# Mutating a helical minibinder against a cyanobacterial transposase

The starting design was a 66-residue minibinder with three helices, the second and third of which faced the target. That target was a transposase IS891/IS1136/IS1341 domain-containing protein from Cyanophyceae, possibly a single domain of it.

Target sequence: MLVVEAKLKNGTPEQYHQLDEAIKTSQFVRNSCVRYWRSNQGTTRNDLQKLCAVLADNKETPWVNKLNSQARQSAADRAWQSINRFYQNCHAKIPVKKGFPRFKKHSRSVEYKLTGYQLSDHRRKIKFTDGFKAGEFDLWCSQKTLVYYSEQQIKRVRVVRRADGYYCQFLIDVERQEYHEPTGQITGIDLGLKEFYTDAQGNTVENPRYLRK

Starting binder: SEKERKKKILNKAMDKLIKKLSSGKPIDEDKVTEIIQELYREVYKIGDSDLKKKFHKVLEEFGKND

The two are predicted to dock like this:
């Protein structure tokens, strides 16, 4: 995976505020998933994915529905990564002092997958189309690097808040470049798949034994 | 039996930890995390459903310090 970063420009204060609301909602969904896991023995990754829909339909939290459905799923996966790391630490032979899943208090990002945004003007503009209606922003990238990649190669768009403004990080699946960066980021993807196979009971995925415990 | 003796010991240990976690007194979170990891291994080695339920109560109580 390659990351291409562009700064968001020419948004109004209200547009940036709506991006903050999306980030806060993503944090809420993630923390709700962690809370659910703490209170419900045997919670699986799929249970957290189902929880996203429950939260979106909950009258007590109507604003959750504004967040794009795949972005809600991304928030649940962030929670699952923390939970799965806890289980892996339980199986480690060396004690790990940190790694208990905790609430995030100051999240600075929200991650969209394939929906919830539209690129236009030869990748010079991005429009956020979910219920927050943050709308269109200019993308400032010093290079034309984003135009090298097809829509099919763009797997995720992460909005990141920093001290000096808001940025979009585009996660690109690169298989057919003349050359490319070393594959350190692919290691993170592999760990994610392995963490997925570590279940809520903390067993490795070995057929009947995993299910009987 | 030895298995029943271990269950009794683990139950007592978890009861004491739950009481400590719910007391409101300061805790060493890093140390509790290490203890929880060890409890997980011992509880799941035995596989008893009541032990697993109590272990999950430990997780819930520790999380309330969040």
């Amino acid at each position: 995976m390659l990351v291409v970063e562009a700064k968001l420009k020419n948004g109004t204060p209200e547009q940036y505020h709506q991006l903050d609301e999306a980030i806060k909602t993503s944090q809420f969904v993630r923390n709700s998933c962690v809370r659910y896991w703490r209170s419900n023995q045997g919670t699986t990754r799929n249970d957290l994915q189902k929880l996203c829909a429950v939260l979106a339909d909950n009258k007590e939290t109507p604003w959750v529905n504004k967040l794009n459905s795949q972005a809600r799923q991304s928030a649940a996966d962030r929670a699952w990564q923390s939970i799965n790391r806890f289980y892996q630490n339980c199986h480690a032979k060396i004690p790990v002092k940190k790694g208990f899943p905790r609430f995030k208090k100051h999240s600075r990002s929200v991650e969209y997958k394939l929906t919830g945004y539209q690129l236009s003007d030869h990748r010079r503009k991005i429009k956020f189309t979910d219920g927050f209606k943050a709308g269109e922003f200019d993308l400032w990238c010093s290079q034309k690097t984003l135009v090298y990649y097809s829509e099919q190669q763009i797997k995720r768009v992460r909005v990141v808040r920093r001290a000096d403004g808001y940025y979009c990080q585009f996660l690109i699946d690169v298989e057919r470049q003349e050359y490319h960066e070393p594959t350190g980021q692919i290691t993170g993807i592999d760990l994610g798949l392995k963490e997925f196979y570590t279940d809520a009971q903390g067993n490795t995925v070995e057929n009947p034994r995993y299910l009987r415990k | 039996s030895e298995k029943e003796r271990k269950k009794k010991i683990l139950n007592k240990a978890m009861d004491k930890l739950i009481k400590k976690l719910s007391s409101g007194k300061p805790i060493d979170e890093d140390k509790v995390t290490e203890i929880i990891q060890e409890l997980y291994r011992e509880v799941y080695k035995i596989g008893d459903s009541d032990l697993k339920k109590k272990f999950h109560k430990v997780l819930e109580e520790f999380g309330k310090n969040d």

Nothing here was measured: the structures were predicted, and every binding outcome was inferred from them.

Binder helix 2 lay along target residues Phe86 to His91 and the lysine-rich loop beyond. Helix 3 and the tail reached target Trp37 to Gln41 and Phe100 to Phe103. Each mutant was compared with the parent sequence, the best design up to that point.

## F62Y

The F62Y mutant's predicted interaction lost strength against the parent sequence. In helix 3, Tyr62 still touched target Phe100 and Arg102, but hydrogen-bonded to the arginine through its side chain instead of its backbone. Helix 2 lost contacts with target Asn89 and Lys97, perhaps the price of accommodating the hydroxyl.

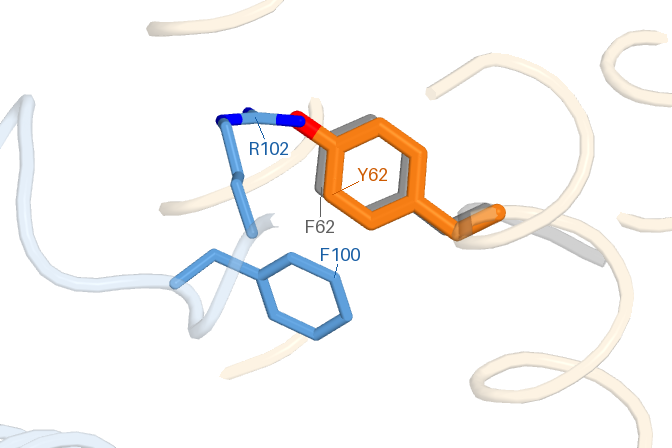
F62Y beside target Phe100 and Arg102, with the old side chain gray, the new one orange and target residues blue. Throughout, dashed lines are the polar contacts of just the one model drawn; the text goes by what most predictions agree on, which may be fewer bonds.

## D66Q

D66Q appeared to hurt predicted binding. The binder's terminal Asp66 had formed a salt bridge with target Arg38 and a hydrogen bond to the backbone of Phe103. Neutral Gln66 lost both and merely rested against target Phe100 and Arg102, suggesting that this arginine-rich patch favors a negative charge.

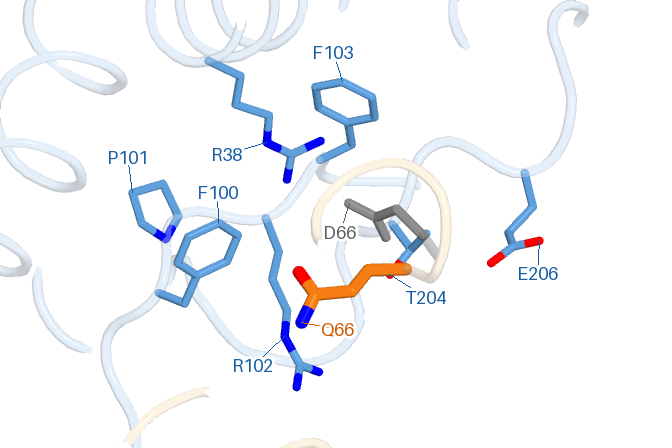
D66Q near target Arg38, Phe100, Arg102 and Phe103.

## I36L, H56W and F62Y

With I36L, H56W and F62Y in place, predicted binding rose. Leu36 in helix 2 kept its contact with target Phe86 and added Phe100. In helix 3, Trp56 retained only the Trp37 bond among histidine's hydrogen bonds to the target backbone, but its larger ring gained contact with Trp37 and Tyr87. Tyr62 again bonded to target Arg102.

Since F62Y alone had scored against the design, better nonpolar packing at 36 or 56 was the likelier source of the gain. This mutant became the parent sequence.

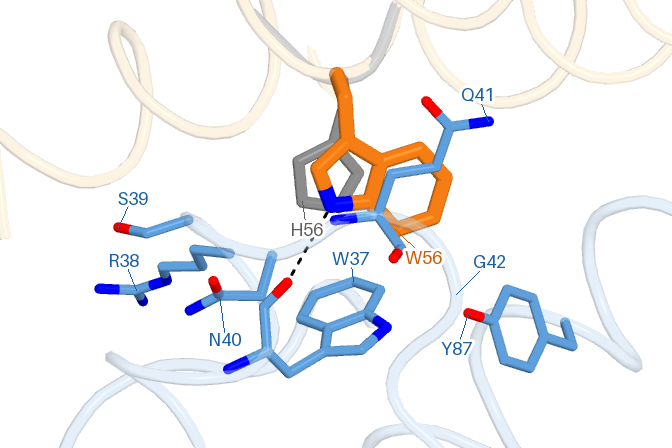
H56W among target Trp37, Asn40, Gln41 and Tyr87.

## T33Y, L36R and L59E

T33Y, L36R and L59E were together predicted to be highly detrimental. The binder adopted a different position, with Tyr33 leaving target Lys97 and Lys98 for Arg162, and Arg36 also lying near that like-charged residue. Leu36 and Leu59 had covered target Phe86, Phe100 and Trp37, so charging them plausibly spoiled the nonpolar interface.

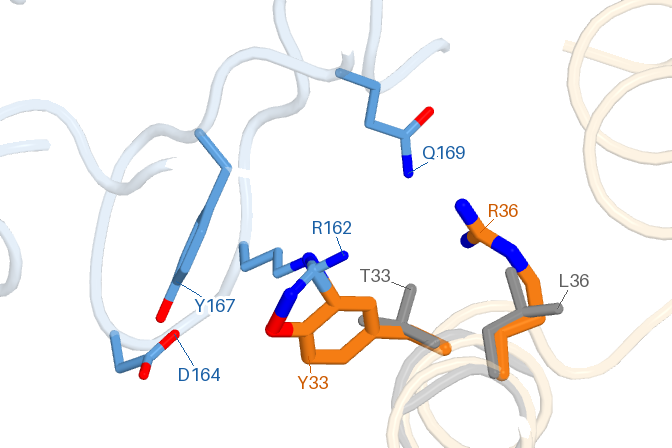
T33Y and L36R near target Arg162, with the old binder overlaid on the new pose.

## D30S, E34D and G63A

The mutant carrying D30S, E34D and G63A lost much of the parent's predicted strength. It could not be placed reliably, so only the old contacts offered clues. Serine could not preserve Asp30's salt bridge to target Lys98, aspartate had less reach than Glu34 toward Lys97, and alanine added bulk near Arg38.

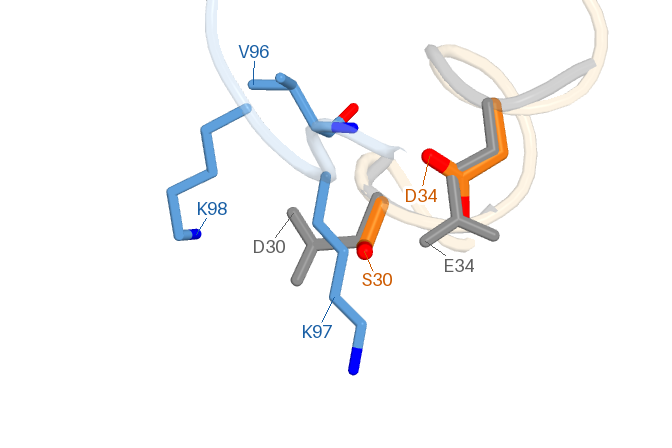
D30S and E34D by target Lys97 and Lys98, overlaid on the parent's pose.

## E34I

E34I appeared to help predicted binding. Glu34 in helix 2 had touched target Lys97 without forming a salt bridge. Ile34 kept that contact and added Pro95, probably because a hydrocarbon suits both the proline ring and the nonpolar stem of lysine. The mutation was carried forward.

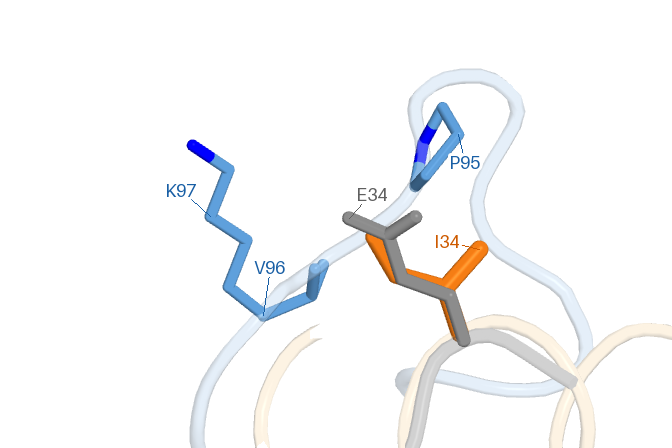
E34I beside target Pro95, Val96 and Lys97.

## Y40R, L59A and D66S

With Y40R, L59A and D66S in place, predicted binding fell sharply. No dependable arrangement emerged. The mutations removed a ring lying against target Tyr87 and Cys90, a leucine covering Trp37 and Phe100, and a carboxylate that now paired with both Arg38 and Arg102. Any of these could have mattered.

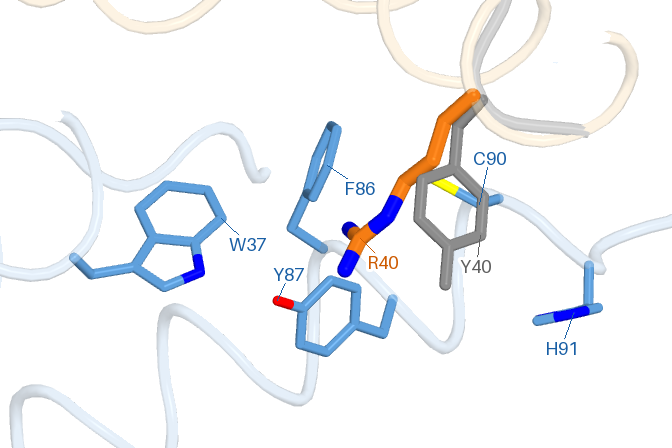
Y40R near target Tyr87 and Cys90, overlaid on the parent's pose.

## Q37I, R41F and F55Y

Q37I, R41F and F55Y were expected to be very damaging as a set. The binder's placement became uncertain. Gln37 and Arg41 had hydrogen-bonded to the backbones of target Val96 and Cys90, which nonpolar side chains cannot do. Binder Phe55 had only grazed target Phe86, making it a less obvious suspect.

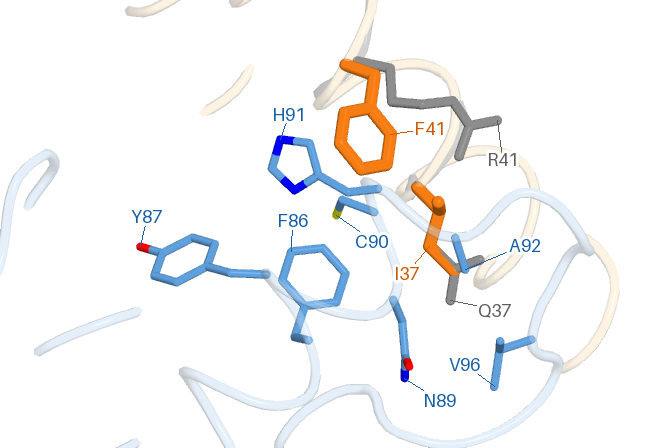
Q37I and R41F near target Cys90 and Val96, overlaid on the parent's pose.

## R41K

The R41K mutant kept roughly the parent's predicted strength. Lys41 in helix 2 lost arginine's hydrogen bond to target Cys90 and only brushed Cys90 and Ala92, so that bond seemed dispensable. The parent sequence was retained.

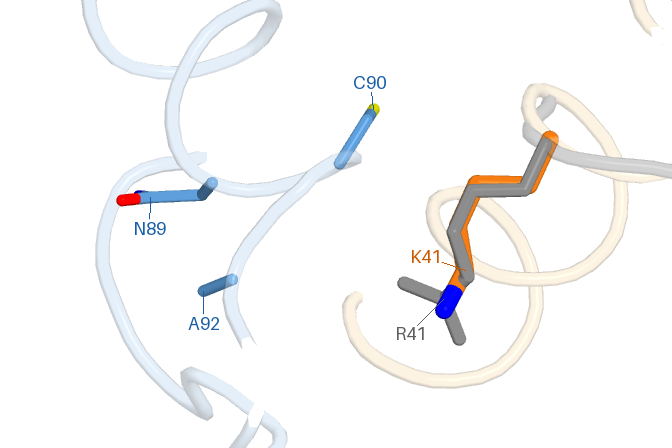
R41K near target Cys90 and Ala92.

## E29I, Y40F and L59K

E29I, Y40F and L59K appeared to hurt predicted binding badly. Ile29 still touched target Arg102 but could not form a salt bridge, while Phe40 kept tyrosine's contacts with Tyr87 and Cys90. Lys59 bonded to the backbone of target Trp37 but brought a charge against the rings of Trp37 and Phe100, and binder Leu36 lost target Phe86. The charge changes looked more suspect than the missing hydroxyl.

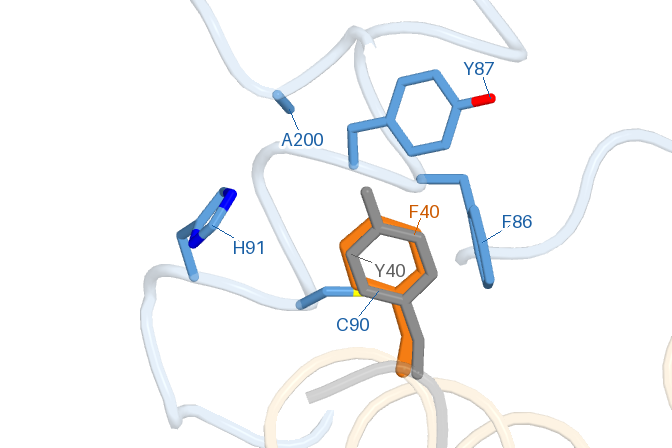
Y40F beside target Tyr87 and Cys90.

## Q37D, R41K and D66Q

With Q37D, R41K and D66Q in place, predicted binding dropped steeply. The complex could not be modelled with confidence. Alone, R41K had been neutral and D66Q harmful, albeit in an earlier parent. Asp37 may have added to the damage, being shorter than glutamine and unable to donate a hydrogen bond to the backbone of target Val96.

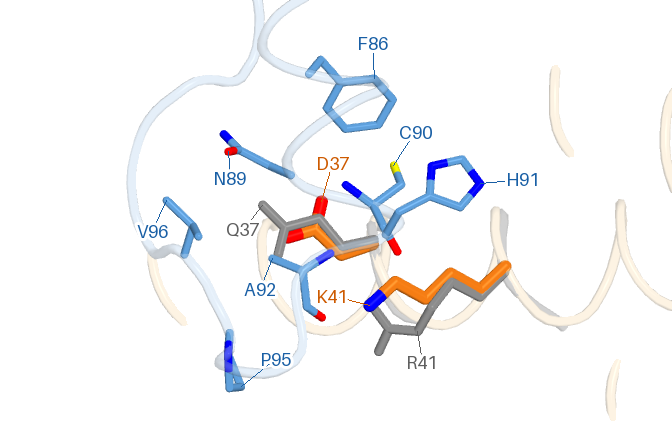
Q37D and R41K near target Cys90 and Val96, overlaid on the parent's pose.

## E29D, T33N and E61A

E29D, T33N and E61A were together predicted to be beneficial. The binder shifted, and Asp29 kept the salt bridge to target Arg102. Thr33 had simply touched target Lys97, whereas Asn33 hydrogen-bonded to the backbones of Lys97 and Phe100. Binder Tyr40 and Glu60 also gained contact with target His91 and Ser39, respectively, while position 61 had no steady partner before or after.

An amide suits exposed loop backbone, making Asn33 an attractive explanation, though it was not tested alone. This mutant became the parent sequence.

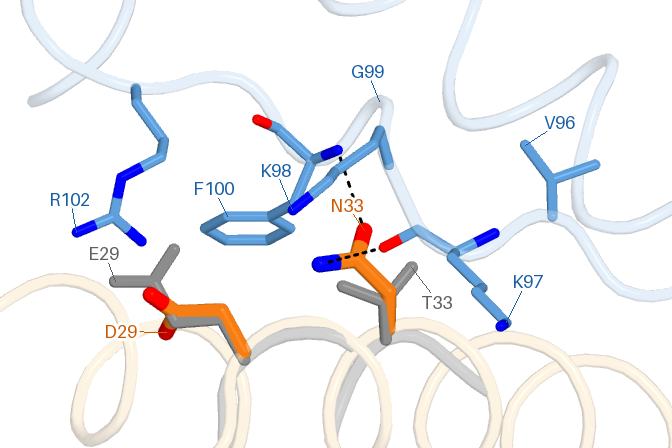
T33N and E29D by target Lys97, Phe100 and Arg102, with the old binder overlaid on the new pose.

## E2L, E38D and E42M

The mutant with E2L, E38D and E42M about matched the parent's predicted strength. None of these positions, in helices 1 and 2, consistently touched the target before or after, which probably explains the tolerance. The mutations were not kept.

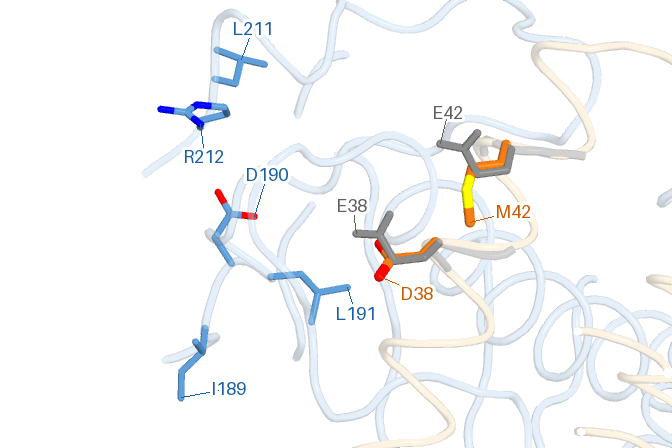
E38D and E42M with target Ile189, Asp190, Leu191, Leu211 and Arg212.

## R41K in the updated parent

R41K again looked neutral for predicted binding. This time Lys41 lay against target Cys90 and bonded to the backbone of Ala92 instead. Either long, basic side chain seemed acceptable, and arginine stayed.

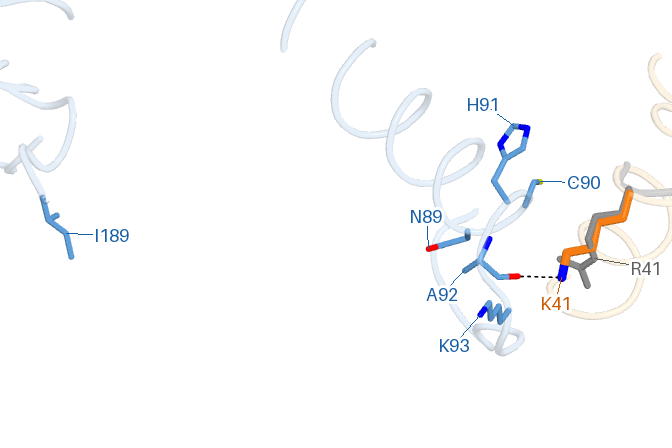
R41K beside target Cys90 and Ala92.

## K6I, W56Q and Y62F

With K6I, W56Q and Y62F in place, predicted binding fell. Position 6 remained outside the interface. Gln56 bonded to the backbones of target Trp37 and Arg38 but lost tryptophan's packing with Trp37 and Tyr87, and Phe62 lost the hydrogen bond to Arg102. Since phenylalanine had outperformed tyrosine in the starting design, losing Trp56 was the likelier cause.

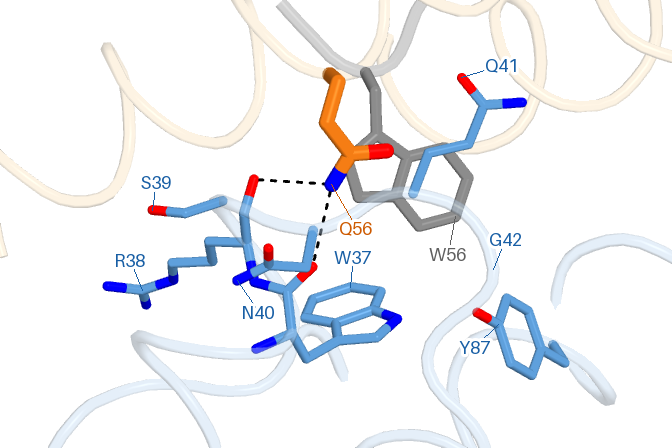
W56Q among target Trp37, Arg38, Gln41 and Tyr87.

## I9Y, I34L and W56E

I9Y, I34L and W56E were predicted to be strongly detrimental in combination. Tyr9 made no lasting target contact, and Leu34 kept target Pro95 and Lys97 while adding Val96. Glu56, however, retained only target Gln41, and the binder shifted, separating its Glu60 from target Ser39. This again suggested that a large ring suits position 56.

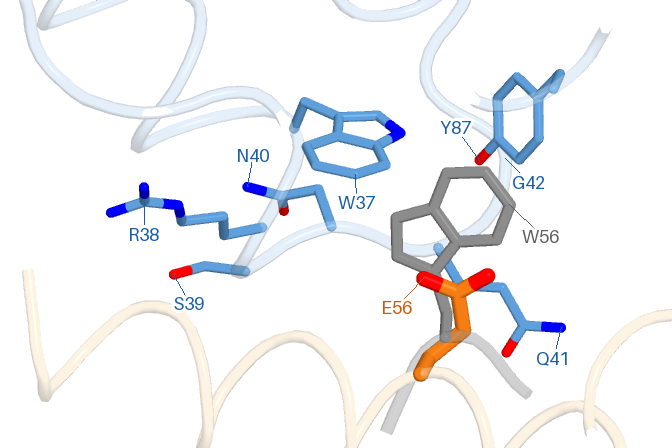
W56E near target Trp37, Gln41 and Tyr87.

## D30Y, N33A and G63Q

The D30Y, N33A and G63Q mutant's predicted interaction was far weaker than the parent's. The binder shifted, taking Tyr30 and Ala33 to target His91 and Phe86. Gone were Asp30's salt bridge to target Lys98, Asn33's hydrogen bonds to the loop, and Gly63's backbone bond to Arg38. Losing these polar anchors together probably loosened the fit.

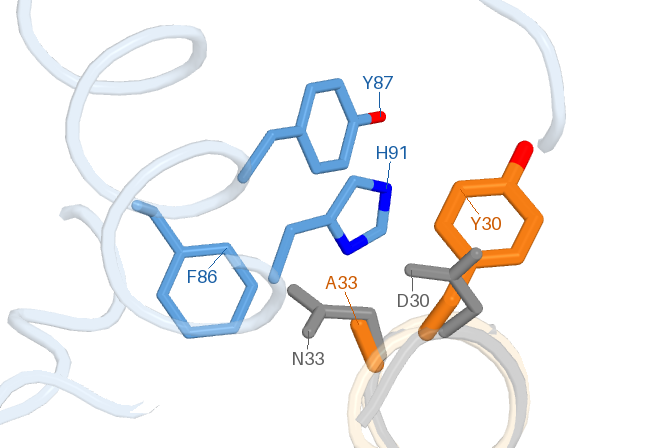
N33A and D30Y near target Phe86 and His91, with the old binder overlaid on the new pose.

## I34F, Y44L and E60S

I34F, Y44L and E60S appeared to hurt predicted binding. Phe34 kept isoleucine's contacts and added target Val96, while Leu44 lost tyrosine's marginal contact with Gln41. The shorter Ser60 lost glutamate's hydrogen bond to target Ser39, a plausible but unisolated cause.

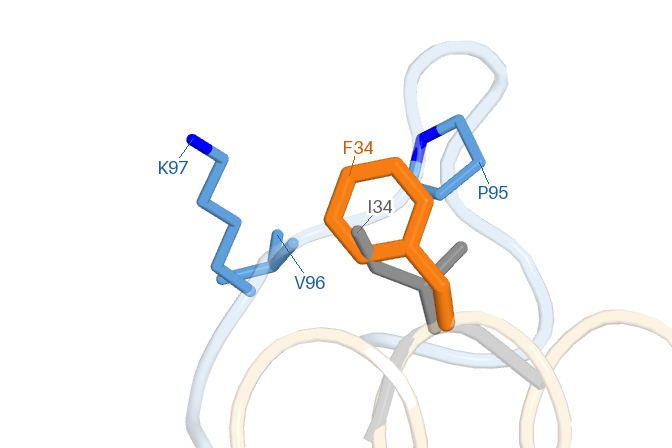
I34F beside target Pro95, Val96 and Lys97, with the old binder overlaid on the new pose.

## The resulting design

The best design carried E29D, T33N, E34I, I36L, H56W, E61A and F62Y. Its interface was modelled with confidence, and its predicted binding was far better than the starting design's.

Final binder: SEKERKKKILNKAMDKLIKKLSSGKPIDDDKVNIILQELYREVYKIGDSDLKKKFWKVLEAYGKND

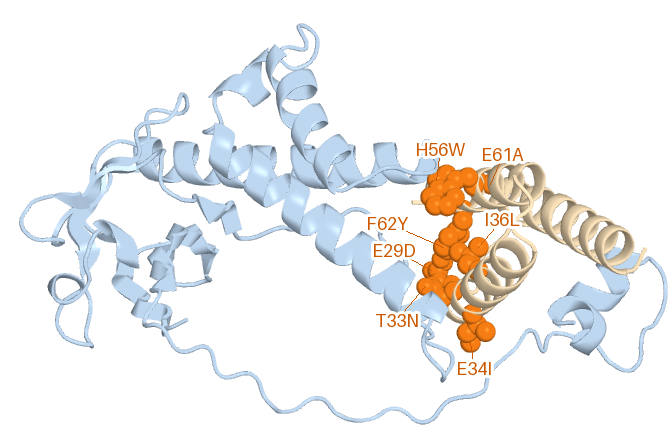
The final complex, with the target pale blue, the binder pale orange and side chains that differ from the start as orange spheres.

## What the target favors

The predictions favored a nonpolar center, with binder Leu36, Tyr40, Trp56 and Leu59 against target Phe86, Phe100, Tyr87 and Trp37, and an aromatic residue at 62 beside Phe100. Ile34 against target Pro95 and Lys97 was the only gain traced to a single mutation.

Around that center, they favored acids at binder positions 29, 30 and 66, facing target Arg102, Lys98 and Arg38. The amides of binder Asn33 and Gln37 suited the target's loop backbone, Glu60 reached target Ser39, and position 41 accepted arginine or lysine.

The predictions disfavored neutralizing Asp66 and, on the less certain evidence of combined mutations, placing charges at 36, 40, 56 or 59, replacing the amides at 33 and 37, or enlarging Gly63.